# An antibody Fv against an anti-sigma factor antagonist

The target was an anti-sigma factor antagonist from Desulfonatronospira.

Target sequence: MERVHIEDKGNMLIVDISREMTMEIVDDLKKEFEDLFSRPWQVMALDLSGVAFMDSAGIGFVTALNNRSLQEGRKFCLLNPSEQVIKTLKLVNLWDLFATYPSLEEISRSLNLEQS

Starting Fv, numbered sequentially along each chain: VH: DVQLQESGPSLVKPSQTLSLTCSVTGDSITSRRWSWIRKFPGNRLEYMGFVFYLGDTEYNPSLKSRISITRDTSKNQYYLDLNSVTTEDTATYYCANRFFEYWGQGTLVTVSA VL: DIVLTQSPATLSVTPGNSVSLSCRASQSVKDDLHWYQQKSHESPRLLIKYVSELVSGIPSRFSGSGSGTDFTLSINSVETEDFGMYFCQQDQFEPPTFGGGTKLEIK

Folding the sequences together gives this model.
């Protein structure tokens, strides 16, 4: 089952995770993401618009991505999180942990990724 | 509000390429993932493919590399090309976003000799 | 590809009565099942996402239920504007697929 789509355009990595983020699948996601952290990006934008449900393992995974990015001096943000993801993160008081944007344009402006 | 509008020819001859344009207003096409869907006579809907934020594409395997989805960010448009059409490609073609929340009006394309 | 089988193909109902429309998947799509309405000469309109999440602006007489392979769209007290085609759609497996539709018509 494919869960991850990656667009790697140099400085930005846009990662689409679809369907569910649960204990059942988090180990597979960790394996896929280890390769991504070997790449030379400065911004990871995680698109969670296709995620219908997250349990505590899924929440922990996204939090770990955020923490690891910070530890490596990189930036991490959520792109278009679904209403259910927003609700879940708010319920566990983690919503304010993440930078969240509605578009790539907003990510570029907010993170000062000026190209010219 | 996001709005989508399909445009292109309503009649295409067999063996030619069907080419359609989706014009997007109210949002930048780089802000979402965008798709093409078609509805055949008899009300069968078929997902055709979509384009990701930076231009990557995924296609329905049923279209066997006949399909190409491209875009022009300066015009805020994305495009469908369907090669080697037959009468079985007669359908109403819709543009939509990835999760099919926003749809264009649809455009009927007839493939006929 | 995941086949979604909708039944009945046509459902005749008198306004004010309630109806249920069935969608059955050829294998489990978990909760990645969505419902659309399409009236004559209009584009499809998303009603319900993820089985039971009513989209903003859709009347509360619409509701969805089910999981896995069996799903139901319910319309409580059908109104005249509800007549048209109804489609289910899954996005658990590539490619996304739609059901064959149920036509809701006036009895």
């Amino acid at each position: 089952m494919e869960r991850v789509h990656i667009e790697d355009k140099g400085n930005m990595l846009i990662v689409d995770i679809s369907r569910e983020m649960t204990m059942e699948i988090v180990d597979d996601l960790k394996k896929e993401f280890e390769d991504l952290f070997s790449r030379p990006w400065q911004v990871m934008a995680l698109d969670l618009s296709g995620v219908a449900f997250m349990d505590s393992a899924g929440i922990g995974f996204v939090t770990a991505l955020n923490n690891r990015s910070l530890q490596e001096g990189r930036k991490f943000c959520l792109l278009n999180p679904s209403e259910q993801v927003i609700k879940t993160l708010k319920l566990v008081n983690l919503w304010d942990l993440f930078a969240t944007y509605p578009s790539l344009e907003e990510i570029s402006r907010s993170l000062n990724l000026e190209q010219s | 509000d996001v709005q989508l509008q399909e445009s292109g020819p309503s009649l295409v001859k067999p063996s030619q390429t069907l080419s359609l344009t989706c014009s997007v207003t109210g949002d930048s096409i780089t802000s979402r993932r965008w798709s093409w869907i078609r509805k055949f006579p008899g009300n069968r809907l078929e997902y055709m493919g979509f384009v990701f934020y930076l231009g990557d594409t995924e296609y329905n395997p049923s279209l066997k590399s006949r399909i190409s989805i491209t875009r022009d960010t300066s015009k805020n448009q994305y495009y469908l090309d369907l090669n080697s059409v037959t009468t079985e490609d007669t359908a109403t073609y819709y543009c939509a976003n990835r999760f099919f929340e926003y749809w264009g009006q649809g455009t009927l394309v007839t493939v006929s000799a | 590809d995941i086949v979604l089988t909708q039944s009945p193909a046509t459902l005749s109902v008198t306004p004010g009565n309630s109806v249920s429309l069935s969608c059955r998947a050829s294998q489990s799509v978990k909760d990645d099942l969505h419902w659309y309405q399409q009236k004559s000469h209009e584009s499809p309109r998303l009603l319900i996402k993820y089985v039971s999440e009513l989209v903003s602006g859709i009347p509360s007489r619409f509701s969805g239920s089910g999981s896995g392979t069996d799903f139901t769209l319910s319309i409580n007290s059908v109104e005249t504007e509800d007549f048209g085609m109804y489609f289910c759609q899954q996005d658990q497996f590539e490619p996304p697929t739609f059901g064959g539709g149920t036509k809701l018509e006036i009895k």

All structures, and every gain or loss in binding described here, were computational predictions rather than measurements.

## The VH loops and the target's strands

For the design with VH F52G and VL D91S, the interface was predicted to bind far worse than the starting one. VH F52, in CDR-H2, had rested against target H5 and E7, and VL D91, in CDR-L3, had formed a backbone hydrogen bond with target R19. The variant could not be placed reliably, though removing an aromatic ring plausibly left a gap.

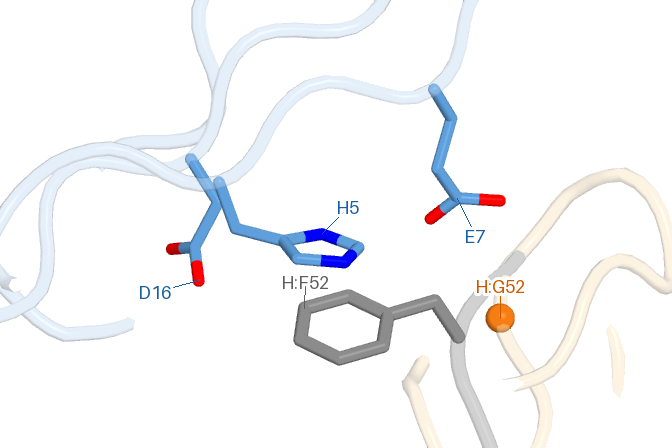
VH F52G near target H5, E7 and D16, with the old side chain gray, the new one orange and target residues blue. Only one of the repeated predictions is pictured each time, with dashes for its possible hydrogen bonds; the description keeps to bonds found in a majority of the models.

VH S31N with VH D56S, compared with the starting design, was predicted to enhance affinity. In CDR-H1, VH S31 had made a backbone hydrogen bond to target N80; the asparagine instead lay against target S103 and hydrogen-bonded to the side chain and backbone of target E105. VH D56 had held a negative charge beside target E7. Serine removed that charge, kept the backbone bond, and added hydrogen bonds to target H5 and E7. Either swap could have helped, and both were carried forward.

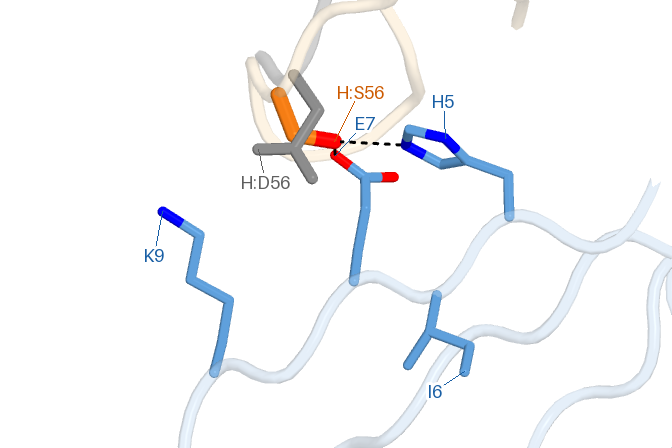
VH D56S near target H5, I6, E7 and K9.

What VH L54Y with VH S56D did to predicted binding, relative to the best design so far, was reduce it sharply. The tyrosine kept the leucine's contacts with target E7, K9 and I14 and also reached target L104. The aspartate, however, gave up the serine's added hydrogen bonds and put like charges together again at target E7. That repulsion may have contributed, though the tyrosine could also have been at fault.

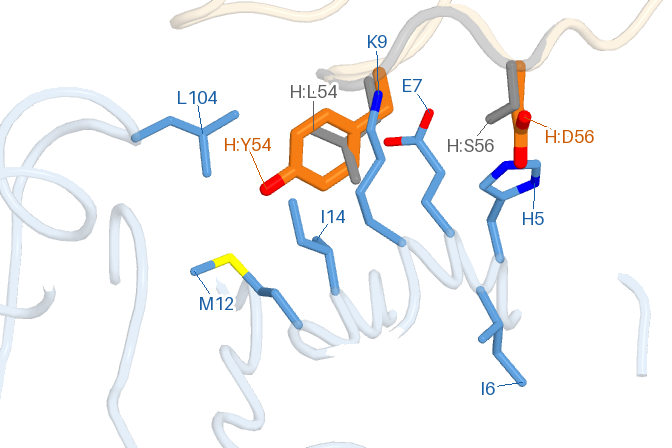
VH L54Y and S56D near target H5, I6, E7, K9, M12, I14 and L104.

When VH F52G and VL D91S were made in the best design so far, the binder was expected to bind far worse. Here the phenylalanine had covered target H5, E7 and D16, whereas glycine only grazed target E7. VL D91 had formed a salt bridge and a backbone hydrogen bond with target R3, and serine kept neither. New contacts, including one between VH F50 and target H5, apparently did not compensate.

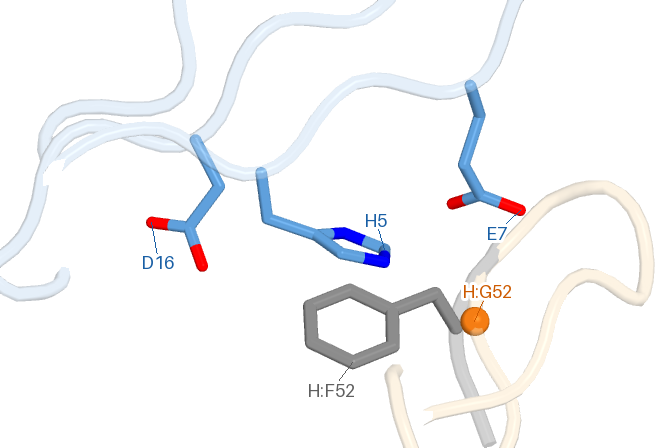
VH F52G near target H5, E7 and D16.

Carrying VH N31K and VL F93W, the modelled complex appeared much less stable than the best design so far. Lysine still touched target S103 but lost the hydrogen bonds to target E105, suggesting that an opposite charge was no substitute for a well-placed amide. VL position 93 met the target only lightly with either ring.

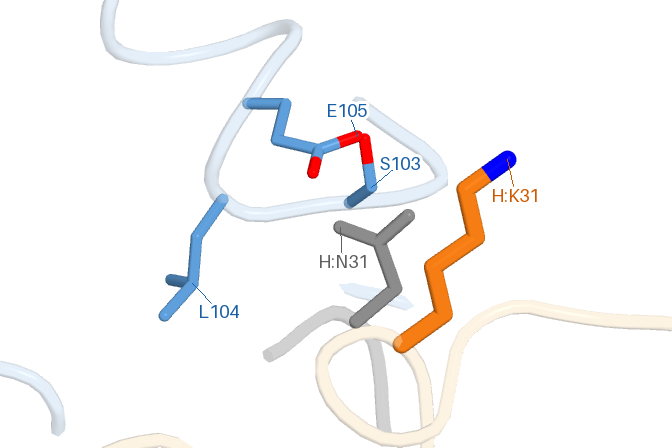
VH N31K near target S103, L104 and E105.

## CDR-H2 and target E7

With VH L54P and VH G55D, predicted affinity was greatly lowered. Both original residues had made backbone hydrogen bonds to target E7, and the variant had no dependable binding pose. Proline lacks a backbone NH, while aspartate restricts a turn more than glycine and would bring another acid toward target E7. Either could have disrupted the loop's fit.

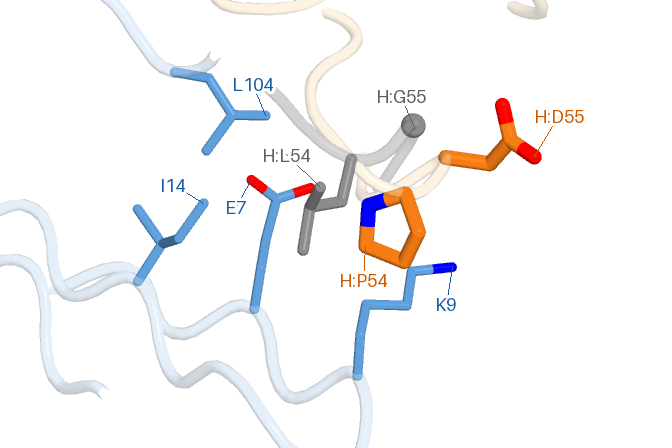
VH L54P and G55D, laid onto the earlier design's pose, near target E7, K9, I14 and L104.

For the design with VH G55D and VL F93L, the interface was predicted to bind far worse. Again no trustworthy pose emerged, this time without the proline. Since VL F93 had only brushed target E2 and R3, replacing the glycine bonded to target E7 was the likelier cause.

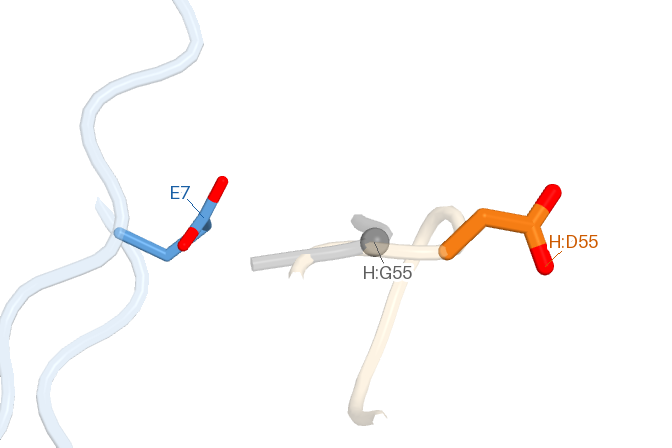
VH G55D near target E7.

VH F52T with VH L54T, compared with the best design so far, was predicted to reduce affinity severely. The new contacts could not be established. The original side chains had together spanned target H5, E7, K9, I14 and D16, a stretch of strand surface that short, polar threonines would probably cover poorly.

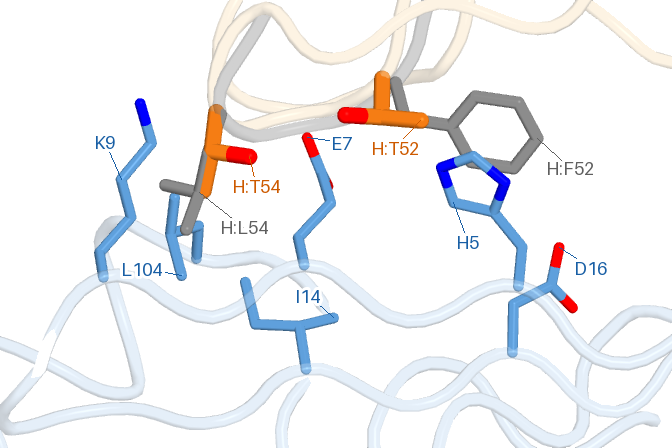
VH L54T and F52T, laid onto the earlier design's pose, near target H5, E7, K9, I14, D16 and L104.

## The VL loops and the neighboring VH contacts

What VL Y50E with VL F93W did to computed binding was reduce it. VL Y50, in CDR-L2, had leaned against target A52; glutamate lost that contact and only skimmed target R19. The tryptophan found no lasting partner, and VL D91 lost its bonds to target R3. A charged side chain was probably a poor match for the alanine's methyl group.

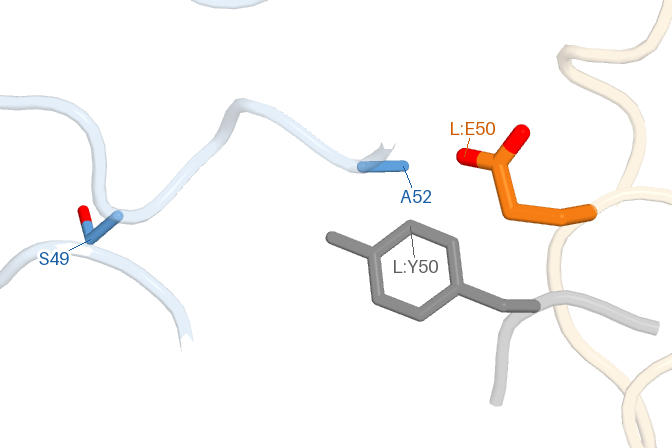
VL Y50E near target S49 and A52.

With VH Y53L and VH E58D made, the binder was expected to bind far worse. VH Y53 had fitted against target I14, D47 and L79 and hydrogen-bonded to target D47 and N80. Leucine retained only the backbone bond to target E7. The shorter acid at VH position 58 no longer reached target H5, and VH N31 lost its bonds to target E105. The tyrosine's combination of ring and hydroxyl seemed suited to this partly hydrophobic, partly polar site.

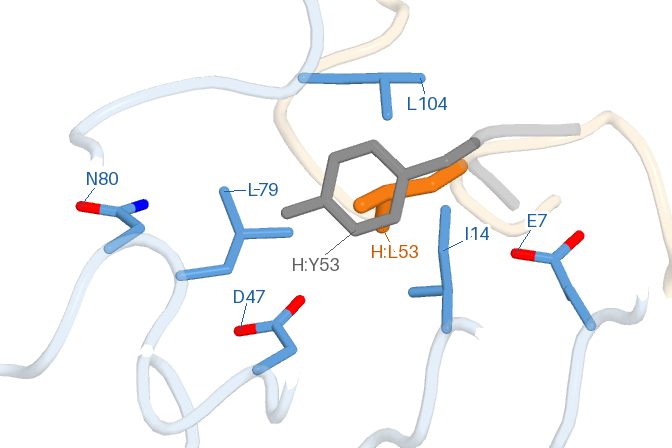
VH Y53L near target E7, I14, D47, L79, N80 and L104.

Carrying VH N31Y and VL D91Y, the modelled complex appeared less stable than the best design so far. The VH tyrosine touched target S103 and hydrogen-bonded to target E105, but missed the asparagine's bond to that residue's backbone. The VL tyrosine forfeited the salt bridge and backbone bond to target R3. In both places, added bulk seemed not to replace specific polar pairing.

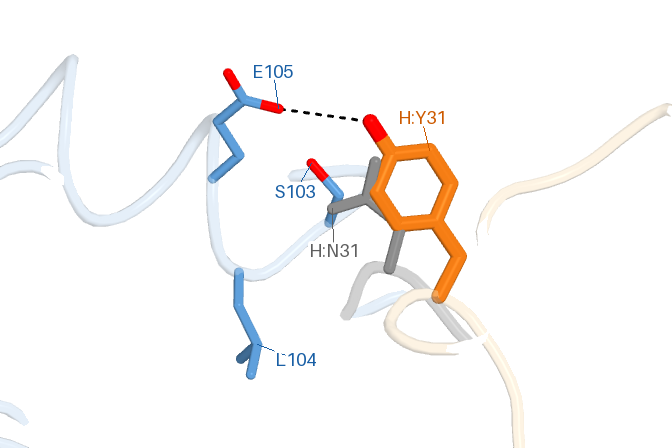
VH N31Y near target S103, L104 and E105.

With VH E58H and VH R98S, predicted affinity was greatly lowered. VH E58 had hydrogen-bonded to target H5. VH R98, in CDR-H3, had hydrogen-bonded to target S18 while sitting near the positive target R3. Any relief of that repulsion was apparently outweighed, but without a credible pose the contacts could not show how.

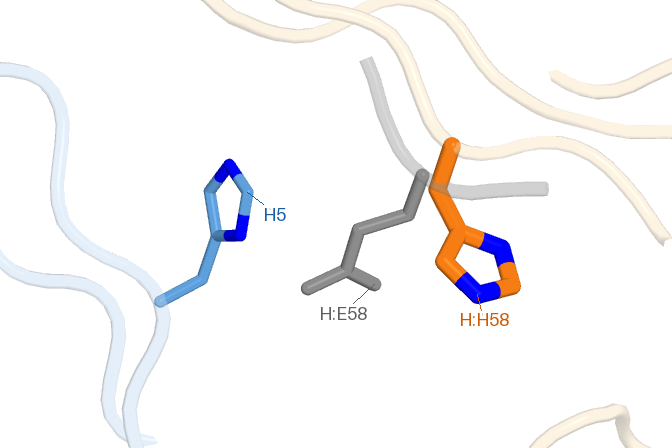
VH E58H near target H5.

For the design with VH Y53Q and VL E94Y, the interface was predicted to bind worse. Glutamine kept contact with target I14 and hydrogen-bonded to target D16 and D47, but lost target L79 and N80. VL position 94 lost its contact with target R3. The pose also shifted, breaking the salt bridge from VH R33 to target D47 and the bonds from VH N31 to target E105. Glutamine thus seemed to supply only part of what VH Y53 had offered.

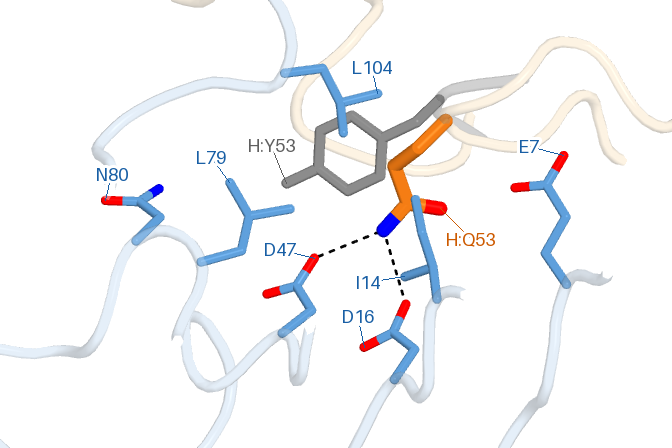
VH Y53Q near target E7, I14, D16, D47, L79, N80 and L104.

## VH position 56 and CDR-L3

VH S56R with VL P96S, compared with the best design so far, was predicted to reduce affinity drastically. The variant's placement was too uncertain to read contacts from. Arginine might have complemented target E7 in charge, yet been too large for the place where serine had bonded to target H5 and E7. VL P96 had hardly met target R3, but may have shaped its loop.

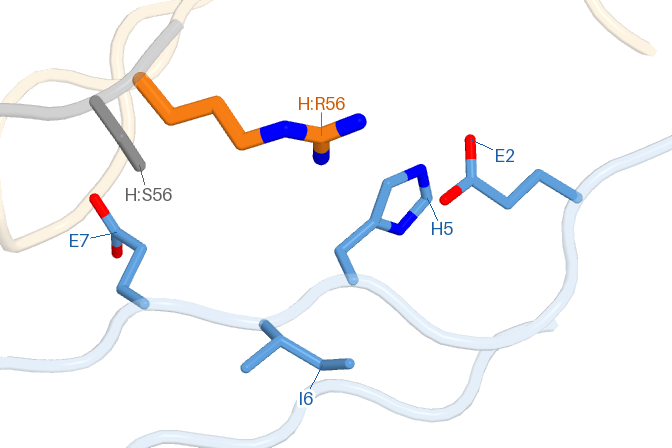
VH S56R near target E2, H5, I6 and E7.

What VH S56N with VL D91S did to predicted binding was reduce it steeply. No reliable pose was found. The swaps removed both the hydroxyl beside target H5 and E7 and the acid paired with target R3. VL D91S had already appeared in poorly scoring designs, so the asparagine's share remained unclear.

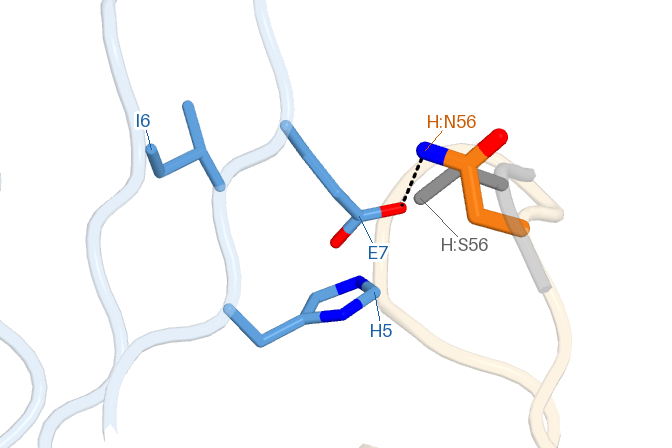
VH S56N near target H5, I6 and E7.

## CDR-H1 and nearby positions

When VH R32Q and VL V55M were made, the binder was expected to bind better than the best design so far. Neither position held a sustained contact with the target, before or after, so the contacts did not explain the gain. An indirect effect on the loops was possible. Both swaps were carried forward.

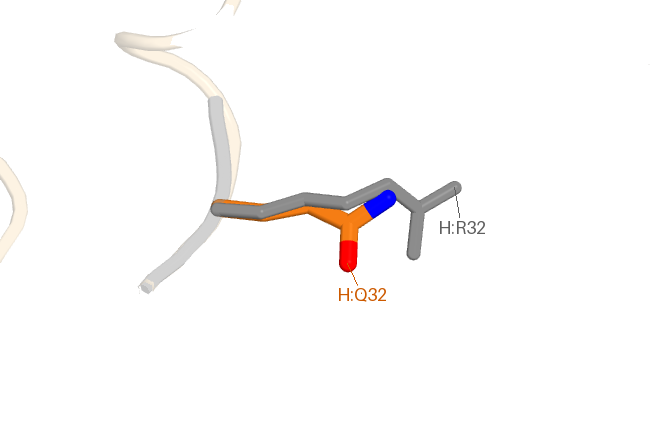
VH R32Q, with no target residue close enough to be drawn.

Carrying VH I29V and VH F52G, the modelled complex appeared much less stable than the best design so far. VH position 29 stayed clear of the target with either residue. Glycine again surrendered the ring's coverage of target H5, E7 and D16, and VL D91 lost its bonds to target R3 although it was unchanged. The recurring loss with different partner swaps pointed to VH F52 as important.

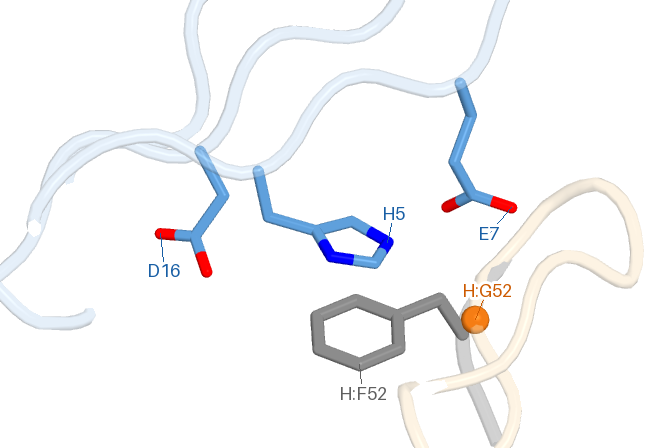
VH F52G near target H5, E7 and D16.

## The interface as a whole

The best design overall carried VH S31N, R32Q and D56S together with VL V55M. It was predicted to bind far better than the starting design, with moderate confidence in its interface.

Final sequence: VH: DVQLQESGPSLVKPSQTLSLTCSVTGDSITNQRWSWIRKFPGNRLEYMGFVFYLGSTEYNPSLKSRISITRDTSKNQYYLDLNSVTTEDTATYYCANRFFEYWGQGTLVTVSA VL: DIVLTQSPATLSVTPGNSVSLSCRASQSVKDDLHWYQQKSHESPRLLIKYVSELMSGIPSRFSGSGSGTDFTLSINSVETEDFGMYFCQQDQFEPPTFGGGTKLEIK

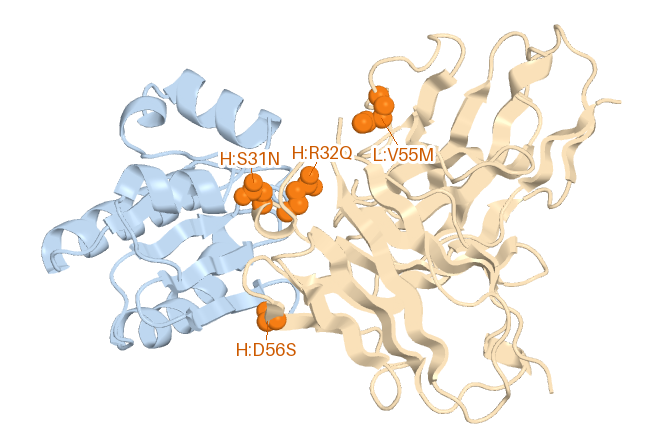
The whole final complex, with the target pale blue, the binder pale orange and side chains that differ from the start as orange spheres.

Because swaps always came in pairs, the preferences at single positions were inferences. The predictions favored a CDR-H2 whose backbone, from VH 53 to 56, hydrogen-bonded to target E7. That loop did best with an aromatic ring at VH 52, a tyrosine at VH 53 reaching target I14, L79 and D47, leucine at VH 54, glycine at VH 55 and a small neutral hydroxyl at VH 56. Glutamate at VH 58 had the reach for target H5.

Around this core, the predictions favored an amide at VH 31 for target E105, an aromatic ring at VL 50 for target A52, and acids at VL 91 and 94 for target R3. VH R33 paired with target D16 and D47, VL K30 paired with target E20, and VH F99 lay against target S49 and G50, though none of these was varied. The changes to avoid, on these predictions, were shrinking the CDR-H2 aromatics, placing proline or extra acids beside target E7, and trading well-placed polar groups for bulk.